# Fitting an antibody to archaeal ribonuclease P protein component 1

How does an antibody grip a surface where greasy side chains, exposed backbone and charges of both signs lie close together? Covering nonpolar atoms is usually favorable, but polar groups that lose their water need new partners. This is the problem posed by a patch of strands and loops on archaeal ribonuclease P protein component 1. Every structure and outcome here is computed, and none is measured.

Target sequence: MISPQNVLRHELLGLNVLVVSASNPGHVGVSGRIIDETKNTLIIQTEGKKKRIPKRSSVFRIRLPDGTIVDVDGSSLEAQPERRISMRIK

Starting antibody Fv: VH: EVQLVQSGAEVKKPGSSVKVSCKASGGNFNDFIISWVRQAPGQGLEWMGVIYPIFETTDYAQKFQGRVTITADESTSTAYMELSSLRSEDTAVYYCARSDFIDDRGAAWYWGQGTLVTVSS VL: NFMLTQPHSVSESPGKTVTISCTRSSGSIDSYYVQWYQQRPGSAPTTVIYRDSERFSGVPDRFSGSIDSSSNSASLTISGLKTEDEADYYCQSSGGSGFHRVFGGGTKLTVL

The two are predicted to dock like this:
Amino acid sequence: MISPQNVLRHELLGLNVLVVSASNPGHVGVSGRIIDETKNTLIIQTEGKKKRIPKRSSVFRIRLPDGTIVDVDGSSLEAQPERRISMRIK
Amino acid sequence: EVQLVQSGAEVKKPGSSVKVSCKASGGNFNDFIISWVRQAPGQGLEWMGVIYPIFETTDYAQKFQGRVTITADESTSTAYMELSSLRSEDTAVYYCARSDFIDDRGAAWYWGQGTLVTVSS
Amino acid sequence: NFMLTQPHSVSESPGKTVTISCTRSSGSIDSYYVQWYQQRPGSAPTTVIYRDSERFSGVPDRFSGSIDSSSNSASLTISGLKTEDEADYYCQSSGGSGFHRVFGGGTKLTVL
């Protein structure tokens, strides 16, 4: 169960996201679904396009499966997903 | 197939408030972003603010900060715009418009029919 | 904190081509998408162009949108003008703080 207290330890794929601040102003207001994640970026699916948003210097508003809304400082996400997840399915 | 239907025209006195509704039918309300735009008689379009219902997140144009409140009620698929401390220059047609939540800031807008608000003493 | 400037009015004869400009006062026109809306008298606006150059469903291909980086402007071009094209046209873009949108002042197109 993903919660505000453990969101950094869970896979973010499939969650709805809004970029609420970013050093690149063109990224602010991008909203959609997280479809991939690298060490340094979140990949957000928008209208027919994929947006690569740097984790560092960005704040992401994420709706958790239970409907809770959290703001996540992207620097806290700077790691490969495997290192953040306590359990992986291969 | 998604339609935006706004509440009817209103006549208000200076100093009062108005609350305009915008009901979205035929879709999932959390899949939308709702903007409010007004147009004074003979004038252009003026953006007032936006709500992201899925995130309960709002933002307002600086001109309206402190006077405008945009809300949404998911259970009725209705967005609201309330403008307080009305003045005669607030006489305008008020539009709601929706776009897809999946938005790269270039999403197409679908407009409601507009609501005339007349502020007269 | 920027403005989009459009000519107040343009006119042209049926069958001809007209271009409506939309010039951004600060920040790059390339940083944010430009949309174009049509508003016929007594009606709500409708979308014509979004994402700079994408035609909205049902919009004829004689409507096109373009960006000119050197003049920091967008353009709506309507070829083969018809009398039903007579309307007000607004550009819109994003930028500044928050999730703000800005409209141009609008252009009245008259088809003579």
């Amino acid at each position: 169960m993903i919660s505000p207290q453990n969101v950094l330890r869970h896979e973010l794929l499939g969650l709805n996201v809004l970029v609420v601040s970013a050093s690149n102003p063109g990224h602010v207001g991008v909203s959609g679904r997280i479809i991939d994640e690298t060490k340094n970026t979140l990949i957000i699916q928008t209208e027919g396009k994929k947006k690569r948003i740097p984790k560092r210097s960005s704040v992401f508003r994420i709706r958790l499966p239970d409907g809770t809304i959290v703001d996540v400082d992207g620097s806290s996400l700077e790691a490969q997903p495997e290192r953040r997840i306590s359990m992986r399915i291969k | 197939e998604v339609q935006l239907v706004q509440s009817g025209a209103e006549v208000k006195k200076p100093g009062s408030s108005v609350k305009v509704s915008c009901k979205a039918s035929g879709g999932n309300f959390n899949d939308f972003i709702i903007s409010w735009v007004r147009q004074a008689p003979g004038q252009g379009l003026e953006w007032m603010g936006v709500i992201y219902p899925i995130f309960e997140t709002t933002d307002y144009a600086q001109k309206f900060q402190g006077r405008v409140t945009i809300t949404a009620d998911e259970s009725t698929s209705t967005a609201y715009m309330e403008l307080s401390s009305l003045r005669s220059e607030d006489t305008a047609v008020y539009y709601c418009a929706r776009s897809d939540f999946i938005d790269d800031r270039g999403a197409a807008w679908y407009w409601g029919q507009g609501t005339l608000v007349t502020v007269s003493s | 904190n920027f403005m989009l400037t459009q000519p107040h009015s343009v006119s042209e004869s049926p069958g001809k081509t007209v271009t409506i400009s939309c010039t951004r006062s600060s920040g790059s026109i390339d940083s944010y998408y430009v949309q174009w809306y049509q508003q016929r008298p007594g009606s709500a606006p409708t979308t014509v162009i979004y994402r700079d150059s994408e035609r909205f469903s049902g919009v004829p291909d004689r409507f096109s949108g373009s960006i000119d980086s050197s003049s920091n402007s967008a353009s709506l071009t309507i070829s083969g003008l018809k009398t039903e094209d007579e309307a007000d046209y607004y550009c819109q873009s994003s930028g500044g703080s928050g999730f703000h949108r800005v409209f141009g002042g609008g252009t009245k197109l008259t088809v003579l």

Residues are numbered sequentially along each chain. Each variant is compared with the parent sequence, meaning the best design so far.

## 1. Light-chain F99T

Light-chain F99, in CDR-L3, rests against target L18, V20, V28 and G29. If we introduce F99T, should we expect the binder to improve?

No, expect a decline, so the parent sequence stays. The variant has no reliable pose, but threonine is probably too small and polar to cover this nonpolar patch.

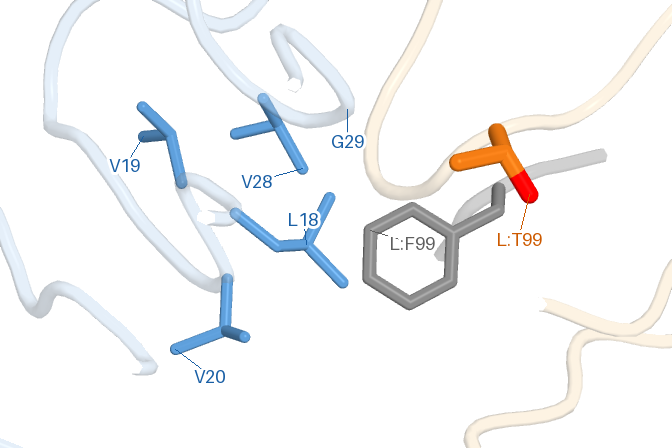
Light-chain F99T beside target L18, V20, V28 and G29, with the old side chain gray, the new one orange and target residues blue. Dashes in these pictures mark polar contacts in a single prediction; a bond that most other predictions lack is treated as absent in the text.

## 2. Heavy-chain F55W and G106Y

Heavy-chain F55, in CDR-H2, nestles among target N16, V17, L18, R61, I62, R63 and I69. Heavy-chain G106, in CDR-H3, has no lasting target contact. Does the F55W and G106Y variant lose affinity?

Yes, predicted affinity falls sharply, and both mutations are dropped. No dependable pose emerges. Tryptophan may crowd the site, or tyrosine may distort CDR-H3, but their effects cannot be separated.

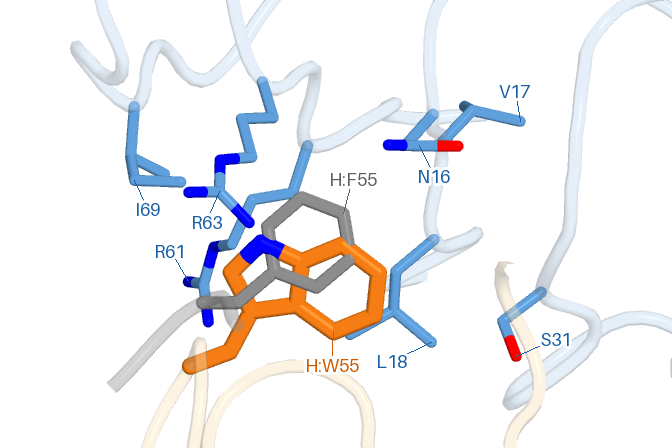
Heavy-chain F55W among target N16, L18, R61, R63 and I69.

## 3. Light-chain Y32E and G98P

Light-chain Y32, in CDR-L1, lies against target G26, while light-chain G98, in CDR-L3, grazes target V28. Do Y32E and G98P make the binder stick better?

Yes, predicted binding improves, and both join the parent sequence. The pose shifts, with light-chain E32 forming a salt bridge to target K51 and a hydrogen bond to the backbone of target K49. Light-chain P98 makes no consistent contact.

Heavy-chain I33 and S99 now engage target E47, and heavy-chain Y52 meets target S31. Heavy-chain I54 and F101 lose backbone hydrogen bonds. Pairing an acid with this lysine-rich stretch plausibly helps, although proline may contribute by stiffening its loop.

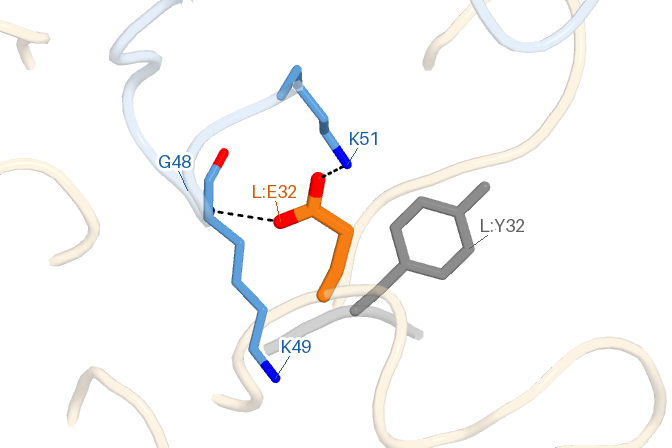
Light-chain Y32E near target G48, K49 and K51, with the old binder laid onto the new pose.

## 4. Light-chain S31D

Light-chain S31, in CDR-L1, only brushes target K49 and K51. Does the S31D variant gain or lose affinity?

Neither: predicted affinity is about the same, and the parent sequence stays. Aspartate remains at the fringe of those lysines, apparently too loosely placed for its charge to help.

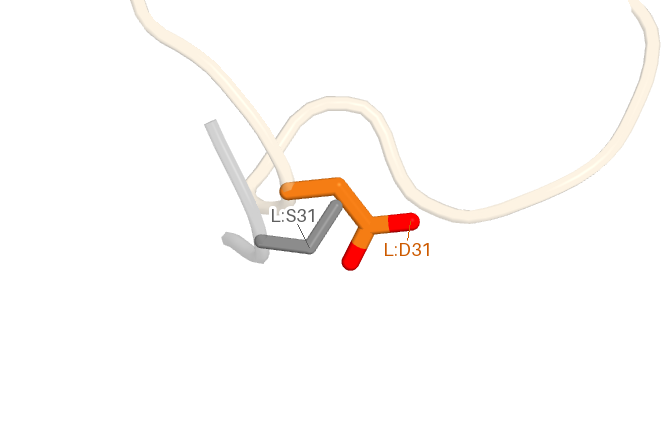
Light-chain S31D, with no target residue close enough to draw.

## 5. Heavy-chain F55H and F101R

Heavy-chain F55 still occupies its site around target L18 and I62. Heavy-chain F101, in CDR-H3, covers target N16, G32, R33 and T46. Is the F55H and F101R variant an improvement?

No, it is a large predicted step backward and is discarded. Its pose is uncertain. Histidine offers less nonpolar surface, and arginine may be repelled by target R33, so either could be responsible.

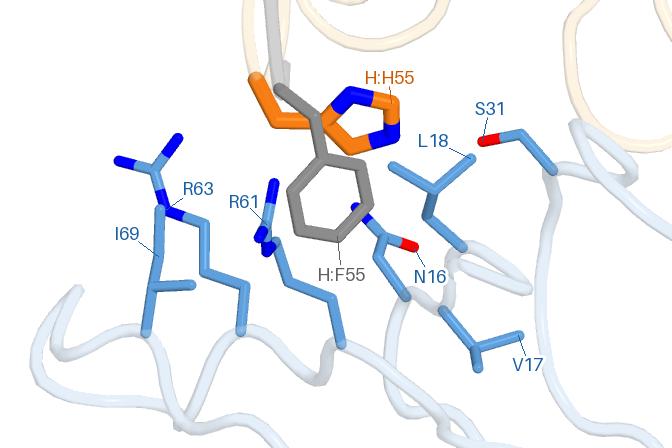
Heavy-chain F55H laid onto the earlier pose, near target N16, L18, R61, R63 and I69.

## 6. Heavy-chain I102V

Heavy-chain I102, in CDR-H3, makes only glancing contact with target R33. If we introduce I102V, should we expect the binder to improve?

Yes, improvement is expected, and the mutation enters the parent sequence. Valine, one carbon smaller, touches target R33 just as lightly, so the contacts do not explain the gain.

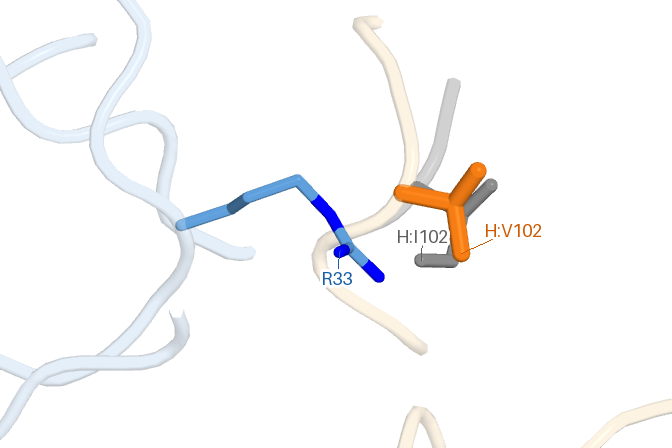
Heavy-chain I102V beside target R33.

## 7. Heavy-chain F101L

Heavy-chain F101 now lies across target N16, G32 and T46. Does the F101L variant lose affinity?

Yes, modelled affinity drops, so phenylalanine stays. Leucine retains only target G32, and heavy-chain A107 loses a backbone hydrogen bond with target E47. A broad, flat ring probably covers the surface around a glycine better than a branched side chain does.

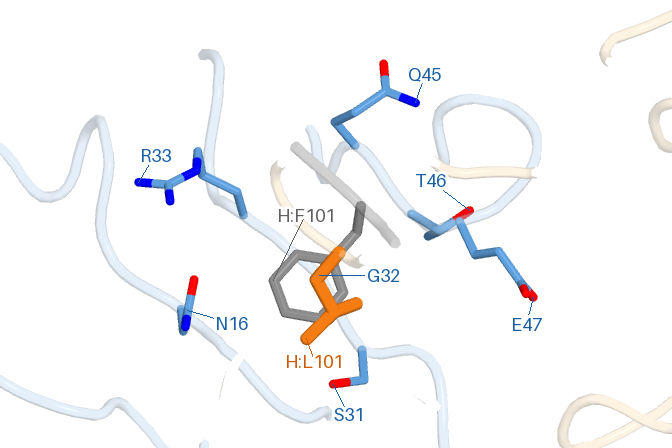
Heavy-chain F101L near target N16, G32, T46 and E47.

## 8. Heavy-chain F101L and light-chain D30K

Heavy-chain F101 covers target N16, G32 and T46, while the backbone of light-chain D30, in CDR-L1, hydrogen-bonds to target K49. Do F101L and D30K together make the binder stick better?

No, predicted binding is worse, and neither is kept. Leucine touches target S31 and G32. Lysine preserves the backbone bond, but neighboring light-chain E32 loses its hydrogen bond to target K49. Since F101L is unfavorable alone, the part played by D30K is unclear.

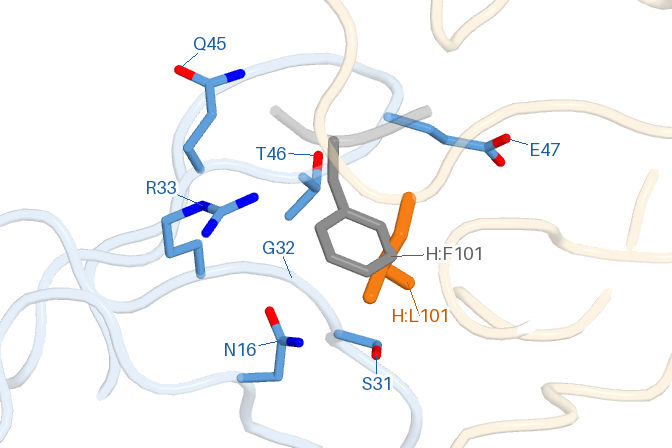
Heavy-chain F101L near target N16, S31, G32 and T46.

## 9. Light-chain D30S and E32Y

Light-chain D30 bonds through its backbone to target K49. Light-chain E32 touches target G48, bonds to the target K49 backbone and pairs with target K51. Does the D30S and E32Y variant gain or lose affinity?

It loses a great deal of predicted affinity and is set aside. There is no trustworthy pose to inspect. Removing both acids likely weakens attraction to the target lysines, though neither mutation can be singled out.

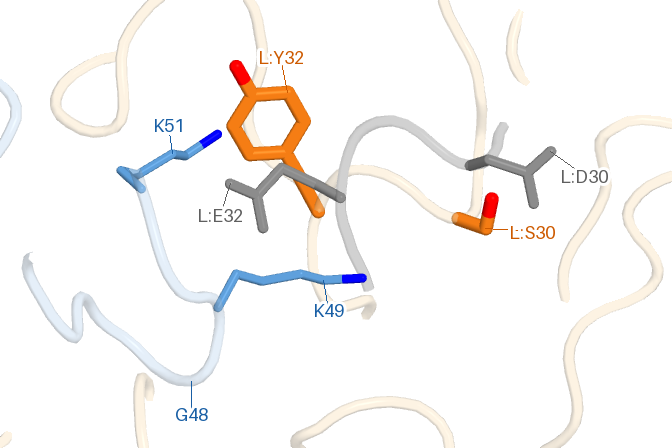
Light-chain E32Y and D30S near target G48, K49 and K51.

## 10. Heavy-chain I54Q and D100G

Heavy-chain I54, in CDR-H2, leans on target N16 and R63, and its backbone hydrogen-bonds to the latter. Heavy-chain D100, in CDR-H3, skims target E47. Is the I54Q and D100G variant an improvement?

Yes, it is a predicted improvement and becomes the parent sequence. Glutamine keeps the backbone bond and adds hydrogen bonds to target N16 and S31. Glycine lightly touches target T46 and E47, and heavy-chain D104 gains a hydrogen bond to target Q45. The benefit could come from the added bonds or from removing a negative charge near target E47.

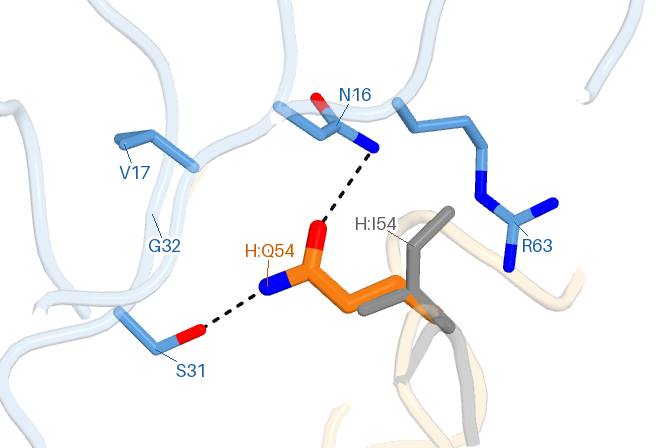
Heavy-chain I54Q near target N16, S31 and R63.

## 11. Light-chain S31T and G96D

Light-chain S31 sits at the edge of target K49 and K51, while light-chain G96, in CDR-L3, has no persistent contact. If we introduce S31T and G96D, should we expect the binder to improve?

No, expect no meaningful change, and the parent sequence stands. Threonine grazes target K49 and aspartate finds no steady partner, suggesting that both positions are peripheral.

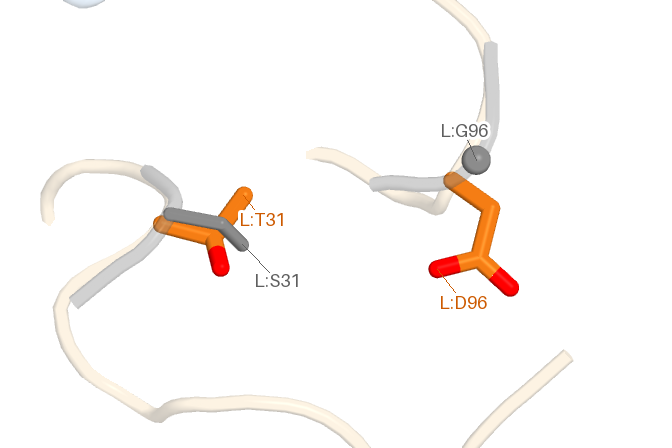
Light-chain S31T and G96D, with no target residue near enough to show.

## 12. Heavy-chain Q54I and F101L

Heavy-chain Q54 hydrogen-bonds to target N16 and S31 and, through its backbone, to target R63. Heavy-chain F101 spans target N16, G32 and T46. Does the Q54I and F101L variant lose affinity?

Yes, computed affinity declines, and neither mutation is retained. Isoleucine touches target N16 and R63 without those bonds, leucine misses target N16, and heavy-chain W109 loses its hydrogen bond to target E47. Given its effect alone, F101L could account for the decline.

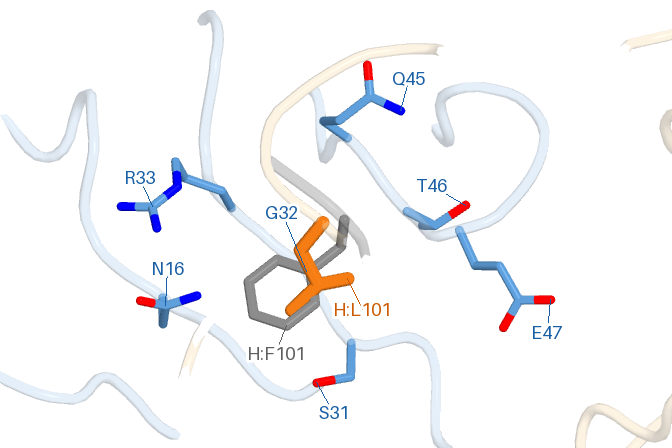
Heavy-chain F101L beside target N16, G32, T46 and E47.

## 13. Heavy-chain Q54I and light-chain S31T

Heavy-chain Q54 bonds to target N16, S31 and R63, and light-chain S31 brushes target K49 and K51. Do Q54I and S31T make the binder stick better?

No, predicted binding stays roughly where it is, and the parent sequence is kept. Isoleucine rests on target N16 and R63 with the backbone bond intact, while threonine skims both lysines. Heavy-chain F101 loses target N16, and heavy-chain D104 loses its bond to target Q45.

Glutamine's side-chain bonds therefore seem dispensable. This hints that heavy-chain D100G matters more in variant 10, although it is not tested alone.

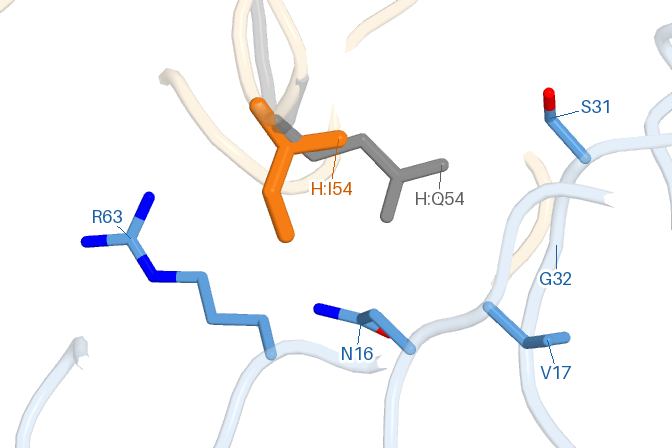
Heavy-chain Q54I near target N16, S31 and R63.

## 14. Light-chain R101G

Light-chain R101, in CDR-L3, forms a salt bridge with target E47. Does the R101G variant gain or lose affinity?

It suffers a large predicted loss, so arginine stays. Glycine makes no steady contact. Heavy-chain D31, I33 and F55 lose their contacts with target R33, E47 and I69, respectively, while heavy-chain Y52, E56 and T57 pick up target L18, I69 and R61. The salt bridge likely helps hold the wider interface in position.

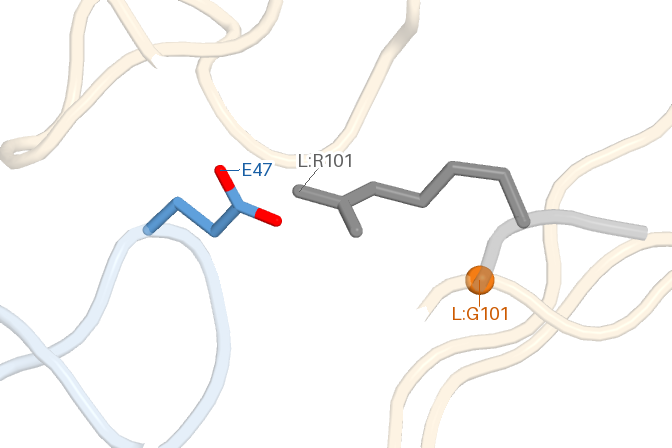
Light-chain R101G beside target E47.

## 15. Light-chain S31T

Light-chain S31 has only marginal contact with target K49 and K51. Is S31T alone an improvement over the parent sequence?

No, it is predicted to be on par and is not adopted. Threonine brushes target K49, and heavy-chain D104 loses its hydrogen bond to target Q45, apparently at little cost.

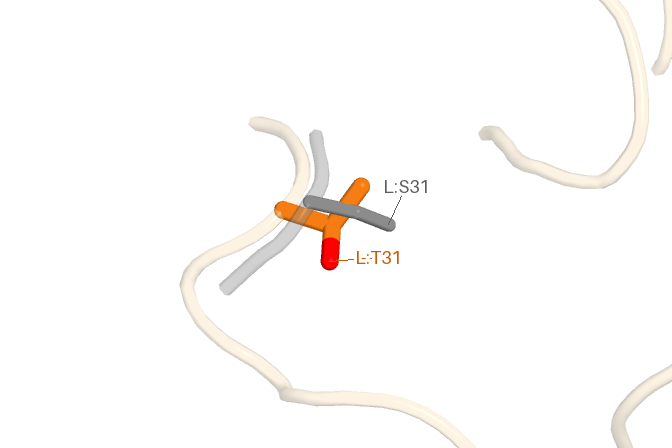
Light-chain S31T, with no target residue within drawing range.

## What does this target want from a binder?

The best design is variant 10, predicted to bind far better than the starting antibody, with a confidently modelled interface. It carries heavy-chain I54Q, D100G and I102V, plus light-chain Y32E and G98P.

Final sequence: VH: EVQLVQSGAEVKKPGSSVKVSCKASGGNFNDFIISWVRQAPGQGLEWMGVIYPQFETTDYAQKFQGRVTITADESTSTAYMELSSLRSEDTAVYYCARSGFVDDRGAAWYWGQGTLVTVSS VL: NFMLTQPHSVSESPGKTVTISCTRSSGSIDSEYVQWYQQRPGSAPTTVIYRDSERFSGVPDRFSGSIDSSSNSASLTISGLKTEDEADYYCQSSGGSPFHRVFGGGTKLTVL

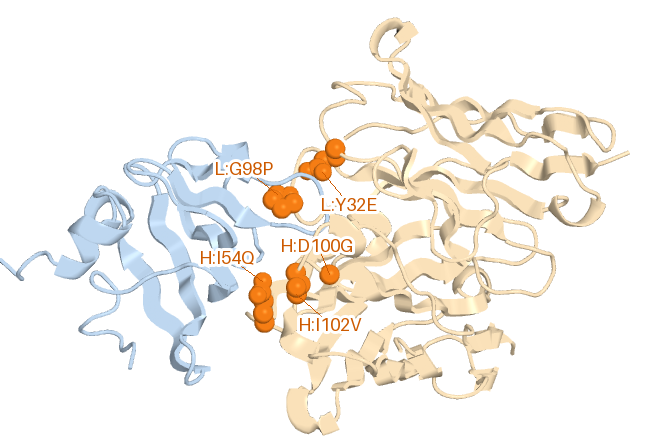
The final complex, with the target pale blue, the binder pale orange and side chains that differ from the start as orange spheres.

The predictions favor phenylalanine at heavy-chain 101, over target N16, G32 and T46, where every leucine variant fares worse. They also favor it at heavy-chain 55, around target L18 and I62, though that evidence comes from paired mutations. At light-chain 99, phenylalanine is preferred to threonine in the starting pose.

Among charges, they favor arginine at light-chain 101 against target E47, and an acidic CDR-L1 with light-chain E32 reaching target K51. Extra acids at light-chain 31 or 96 bring no evident benefit. Heavy-chain 54 appears to accept glutamine or isoleucine, valine is preferred to isoleucine at heavy-chain 102, and glycine may suit heavy-chain 100 better than aspartate.

On these predictions, the changes to avoid are replacing the interface phenylalanines, stripping the acids from CDR-L1, and leaving target E47 without its arginine partner.